Mutating a minibinder against a Nocardiaceae helix-turn-helix protein

The target is a helix-turn-helix domain containing protein from Nocardiaceae.

Target sequence: MLQPDELRELVEKYHRGTTETELAALFGLHRQTVSAHLRREGISKRTSLMMTPDRVEQATKLYKDGWSTVQIGKQFGLGPSTIGKALKRAGVPMRPPVADRWHQSRDD

Starting binder sequence: HIARSFLEEFYNSFLNELEEALEDGDEVIGTLEFFIYEYAYAYPQYPDFHIRALELLKEGPDAVRRYVESLLA

Predicted structure:
């Protein structure tokens, strides 16, 4: 169990950009324990906060213009799965997995 | 043949995606499967690489990491 000043340091480092995996190593905890501490302190996950409504609107436009979530993610410094989740939550129809192109005859 | 710059990008992005999935509490295998599909969409010139990465992912993310490391060595 962390002391109050250790918990404060953990939270401060998280806000500065330290990952949960890095915090686990720094404090000698399992990552799940770090996640629980952050949740108990009422802290929203950084990746969900980074997809603001304005960013979701921009990502939607780029996706509809033919960009992959890889390319969009590079614009925001976020992973493709974070972009994809935000687009799905916004109701954007997601393209089929590209693996389908490896095995199918395409009409268009 | 696979460009070294692509392998380096994929490697670093794959590890970052894994770390984000763990941080968010997401299902890791499904998250990385989506990642590889989206990378295949961005880099359609390397279909055999992406097929191999998807197969290796069934063994776990470490198998994919080691595969890319071997190609970079």
């Amino acid at each position: 169990m962390l002391q109050p000043d250790e918990l404060r340091e953990l939270v401060e480092k998280y806000h500065r950009g330290t990952t949960e995996t890095e915090l686990a190593a720094l404090f000698g905890l399992h990552r799940q324990t770090v996640s629980a501490h952050l949740r108990r302190e009422g802290i929203s996950k950084r990746t969900s906060l980074m997809m603001t409504p304005d960013r979701v609107e921009q990502a939607t436009k780029l996706y509809k213009d033919g960009w992959s979530t890889v390319q969009i993610g590079k614009q925001f410094g976020l992973g493709p799965s974070t972009i994809g989740k935000a687009l799905k939550r916004a109701g954007v129809p997601m393209r089929p997995p590209v693996a389908d192109r490896w095995h199918q005859s395409r009409d268009d | 043949h696979i460009a070294r710059s692509f392998l380096e990008e994929f490697y670093n992005s794959f590890l970052n995606e894994l770390e984000e999935a763990l941080e968010d509490g997401d299902e890791v295998i499904g998250t990385l499967e989506f990642f590889i599909y989206e990378y295949a969409y961005a880099y359609p010139q390397y279909p055999d690489f992406h097929i191999r990465a998807l197969e290796l992912l069934k063994e776990g993310p470490d198998a994919v990491r080691r595969y890319v490391e071997s190609l970079l060595a």

All structures and binding effects described here are computed predictions, and none is a laboratory measurement.

Problem. Claim: the binder's Tyr41Ala variant binds better than the starting design. Agree or disagree?

Solution. Disagree; predicted binding is about equal, and the start remains the current lead. Tyr41, in helix 2, rests against target Ser68, Arg95 and Val98 and hydrogen-bonds to Arg95. Alanine only grazes this patch, so the ring seems dispensable in this design.

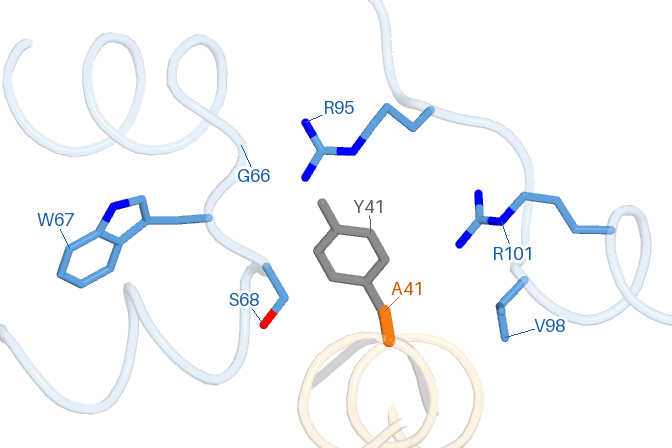
Tyr41Ala near target Ser68, Arg95 and Val98, with the old side chain gray, the new one orange and target residues blue. These views use one predicted model apiece and draw its polar contacts as dashes; some don't hold up in repeat predictions, and the text doesn't count them.

Problem. Is the Tyr37Asn variant a stronger or weaker binder than the current lead?

Solution. Stronger, by prediction, and it becomes the lead. In helix 2, tyrosine lies against target Pro97 and Ala99, whereas asparagine meets Pro97 and Val98 and hydrogen-bonds to the Val98 backbone. Binder Tyr41 gains a bond to the target's Pro96 backbone but leaves Ser68, and binder Leu22 loses its bond to target Arg31. A short amide may suit the exposed backbone here.

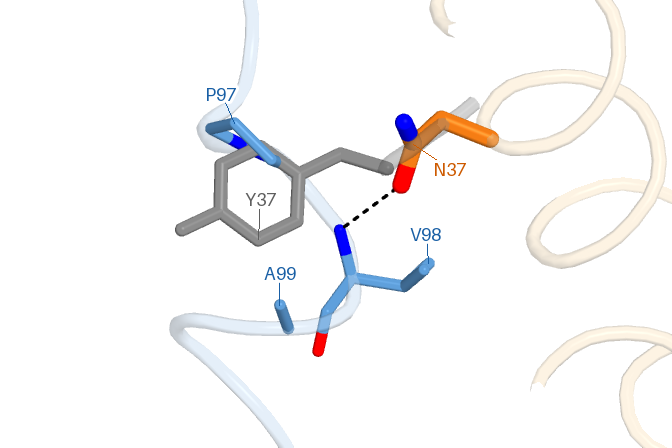
Tyr37Asn beside target Pro97, Val98 and Ala99.

Problem. What happens to binding if we go with Glu20Gln and Ile51Arg?

Solution. It is predicted to improve, and both mutations carry forward. In helix 1, binder Glu20 only skims target Gly79 and Thr82, while the neutral glutamine contacts Thr47 and hydrogen-bonds to Thr82. In helix 3, arginine lies against target Trp102, as isoleucine does. The new bond may help, but we cannot divide the credit.

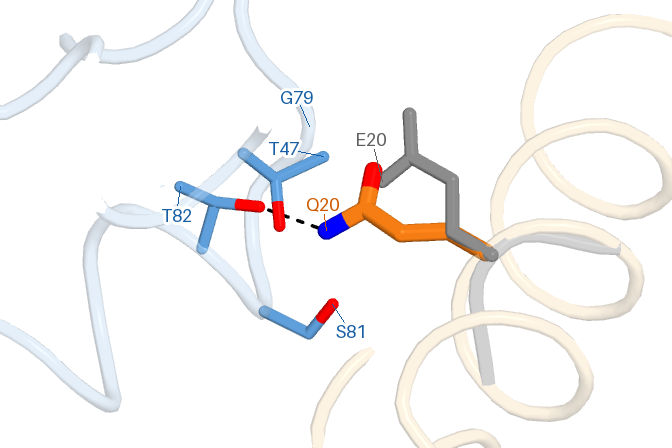
Glu20Gln near target Thr47 and Thr82, with the old binder laid onto the new pose.

Problem. Is it true that Phe34Ile with Phe35Leu would leave binding unaffected?

Solution. No, predicted binding drops sharply, and the lead stays. In helix 2, Phe34 covers target Ser81, Gly84 and Met94, while the shorter isoleucine finds no lasting contact. Leucine at 35 still meets target Pro80, but binder Ala42 loses target Val70. Suspicion falls on position 34, though this pair cannot prove it.

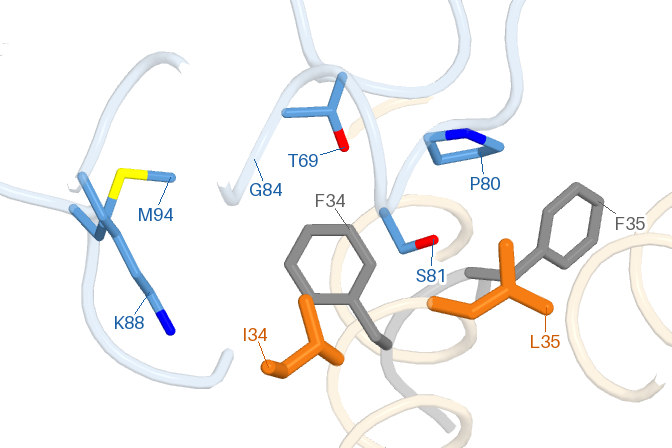
Phe34Ile and Phe35Leu facing target Pro80, Ser81, Gly84 and Met94.

Problem. Claim: Leu22Glu binds better than the current lead. Agree or disagree?

Solution. Disagree; the two are modelled as about equal, so leucine stays. Leu22, in helix 1, touches target Arg31 and bonds to it through its own backbone. Glutamate merely brushes Arg31, while binder Asp26 settles against target Lys85. A nearby opposite charge does not guarantee a salt bridge.

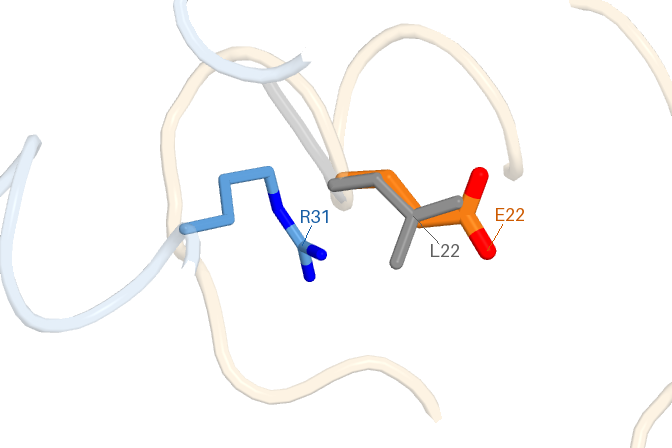
Leu22Glu beside target Arg31.

Problem. Is Phe34Met a stronger or weaker binder than the current lead?

Solution. Weaker, in the prediction, so it is set aside. Methionine contacts target Lys88 instead of Ser81, Gly84 and Met94. Hydrophobicity alone seems insufficient; a flat ring probably fits better over glycine, which has no side chain.

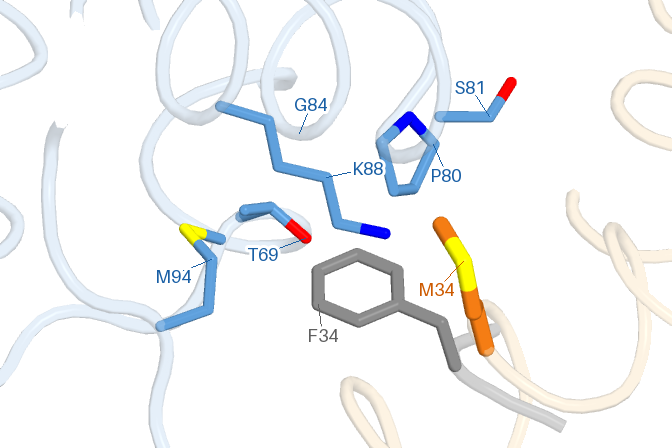
Phe34Met among target Ser81, Gly84, Lys88 and Met94.

Problem. What happens if we go with Asp24Trp and Tyr41Trp?

Solution. Computed binding gets weaker, and neither is kept. Asp24, in helix 1, hydrogen-bonds to target Lys45 and Thr47 and forms a salt bridge with Lys85. Tryptophan trades these for packing against target Leu38 and Lys45 and a backbone bond to Ser35, while binder Asp26 pairs with Lys45. At 41, tryptophan retains target Arg95 and Val98 but loses Arg101 and the Pro96 bond. Lost polar contacts at either site could be responsible.

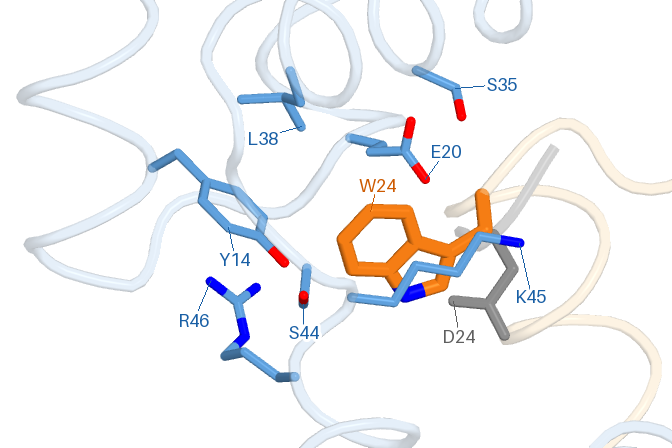
Asp24Trp near target Ser35, Leu38 and Lys45.

Problem. Is it true that Asn37Ile would leave binding unaffected?

Solution. No, binding is expected to drop, so asparagine stays. Isoleucine still touches target Pro97 and Val98, but its side chain cannot hydrogen-bond to the Val98 backbone. With size and neighbours so similar, that bond is the likely difference.

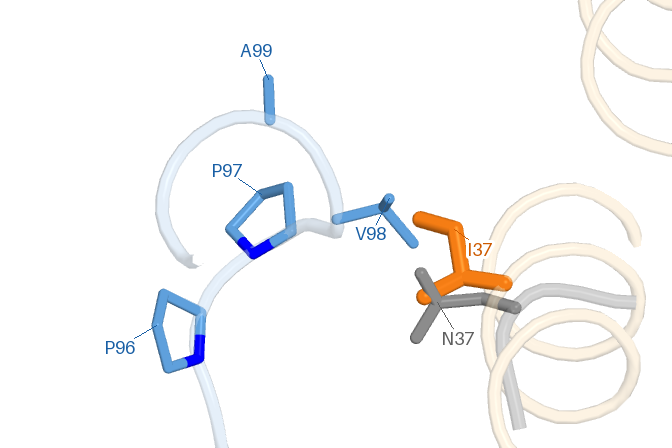
Asn37Ile against target Pro97 and Val98.

Problem. Claim: Glu17Ile binds better than the current lead. Agree or disagree?

Solution. Disagree; it is predicted to bind far worse and is dropped. Glu17, in helix 1, lies over target Gly79 and Pro80 and hydrogen-bonds to both the backbone and side chain of Ser81. Isoleucine only packs against Ser81. Binder Gln20 also loses its bond to target Thr82, and binder Phe34 its contact with Ser81. The carboxylate probably caps the start of a target helix and steadies the surrounding interface.

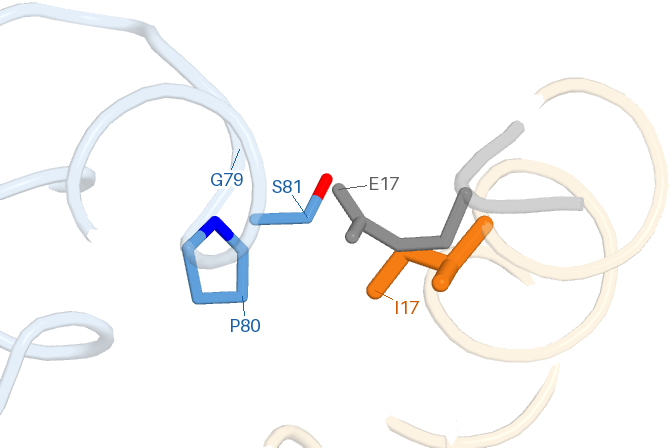
Glu17Ile at target Gly79, Pro80 and Ser81.

Problem. Is Leu22Asn stronger or weaker than the current lead?

Solution. Neither; predicted binding is on par, and the lead is unchanged. Asparagine hydrogen-bonds to target Arg31, replacing leucine's packing and backbone bond. Together with the glutamate result, this suggests a tolerant position.

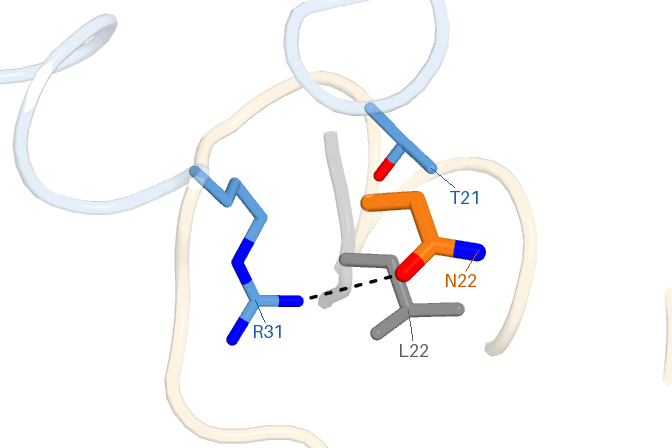
Leu22Asn near target Thr21 and Arg31.

Problem. What happens to binding with Phe34Asn?

Solution. It weakens in the model, and phenylalanine stays. The small, polar asparagine gives up target Ser81, Gly84 and Met94 without finding a stable partner. The amide that suits position 37 apparently cannot stand in for a broad ring here.

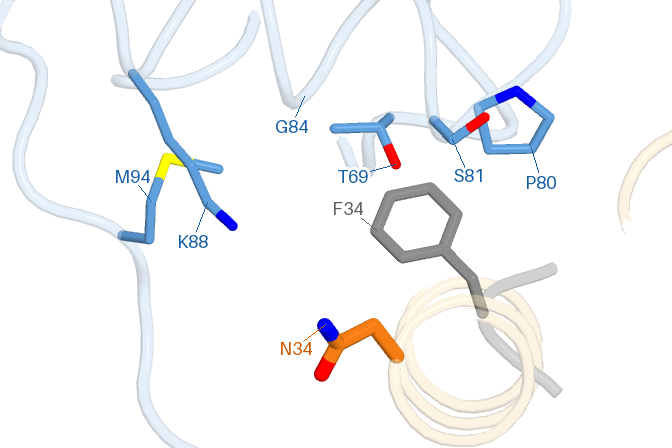
Phe34Asn facing target Ser81, Gly84 and Met94.

Problem. Is it true that Tyr41Asp would leave binding unaffected?

Solution. No, computed binding falls, so tyrosine remains. Aspartate forms a salt bridge with target Arg101 but loses Arg95 and the Pro96 bond. Binder Asn37 and Ala40 gain contacts, while binder Ala42 loses target Gln71. Since alanine is tolerated in the starting design, ring loss alone is a doubtful explanation. Partly burying a charge may be costly, but the contacts do not settle it.

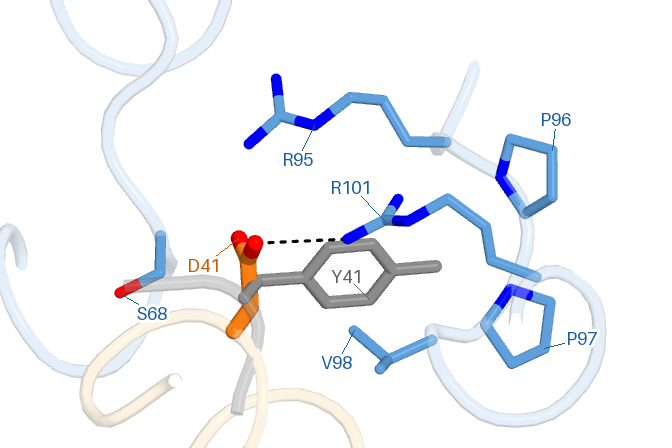
Tyr41Asp among target Arg95, Pro96, Val98 and Arg101.

Problem. Claim: Phe35Val binds better than the current lead. Agree or disagree?

Solution. Agree; it is predicted to bind better and takes the lead. Both side chains touch target Pro80, and binder Glu17 now also packs against target Ser81. Perhaps the compact valine lets its neighbours seat more closely, though the contacts change little.

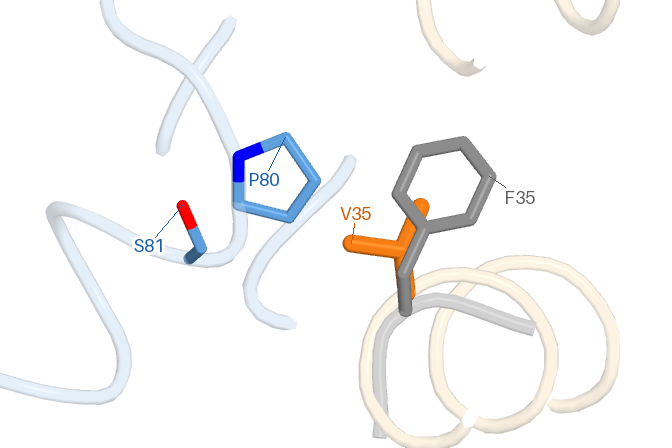
Phe35Val beside target Pro80 and Ser81.

Problem. Is Asn37Tyr stronger or weaker than the current lead?

Solution. Weaker, as modelled, so asparagine is retained. Tyrosine keeps target Pro97 but loses Val98 and its backbone bond. Binder Tyr41 regains target Ser68 and loses the Pro96 bond, while binder Arg51 and Leu54 leave target Trp102. The bulky ring seems to disturb contacts as far away as helix 3.

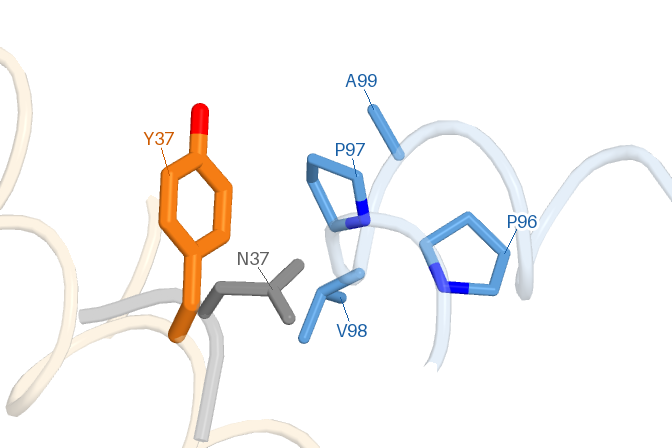
Asn37Tyr along target Pro96, Pro97, Val98 and Ala99.

Problem. What happens if we go with Gln20Glu and Arg51Glu?

Solution. Predicted binding gets weaker, and the lead holds. Binder Gln20 contacts target Thr47 and hydrogen-bonds to Ser81 and Thr82, all of which glutamate hardly reaches. At 51, glutamate abandons target Trp102. New salt bridges from binder Glu19 and Glu23 to target Arg31 apparently do not compensate, and either mutation could be at fault.

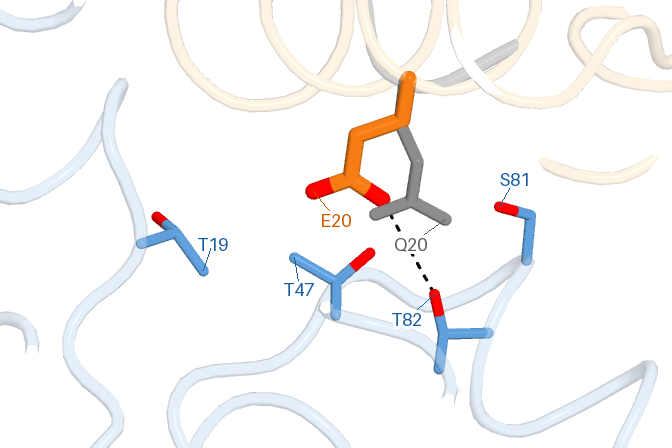
Gln20Glu near target Thr47, Ser81 and Thr82, with the old binder laid onto the new pose.

Problem. Is it true that Asp24Glu with His50Phe would leave binding unaffected?

Solution. Yes, predicted binding is essentially unaffected, and the lead stays. Glutamate preserves the bonds to target Lys45, Thr47 and Lys85. In helix 3, phenylalanine meets target Trp102 as histidine does, and binder Pro47 joins in. Exchanging acid for acid and ring for ring seems to conserve the useful chemistry.

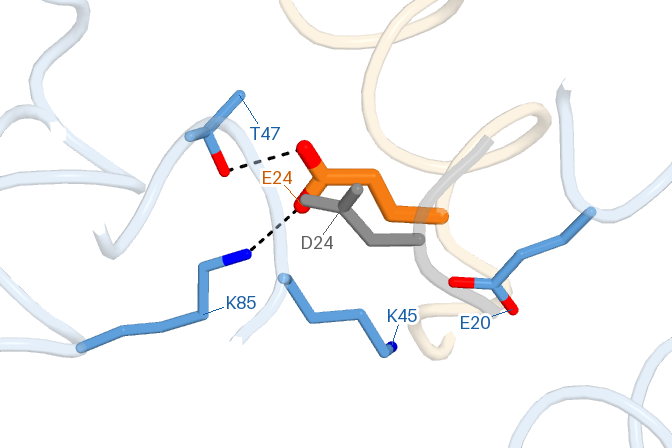
Asp24Glu among target Lys45, Thr47 and Lys85.

The best design overall carries Glu20Gln, Phe35Val, Tyr37Asn and Ile51Arg. It is predicted to bind far better than the start, with a confidently modelled interface.

Final binder sequence: HIARSFLEEFYNSFLNELEQALEDGDEVIGTLEFVINEYAYAYPQYPDFHRRALELLKEGPDAVRRYVESLLA

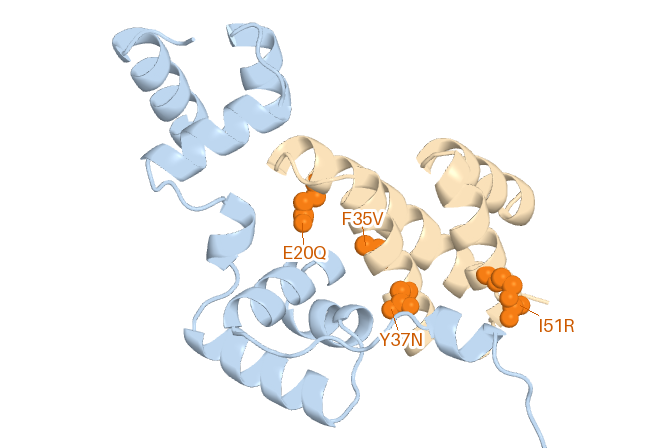
The final complex, with the target pale blue, the binder pale orange and side chains that differ from the start as orange spheres.

What, then, does this target want from a binder? The predictions favor glutamate at 17 to bond with target Ser81, phenylalanine at 34 over target Gly84 and Met94, a compact valine at 35 against target Pro80, and asparagine at 37 to reach the target's Val98 backbone. They also favor glutamine at 20 and arginine at 51, though these are tested only together. An acid at 24 facing target Lys85 and a ring at 50 against target Trp102 fit the results, again on paired evidence.

Binder position 22 appears forgiving, and 41 accepts alanine in the starting design. The predictions argue against aspartate at 41, tryptophans at both 24 and 41, glutamates at both 20 and 51, removing the ring at 34, and trading the hydrogen-bonding side chains at 17 or 37 for hydrophobic bulk.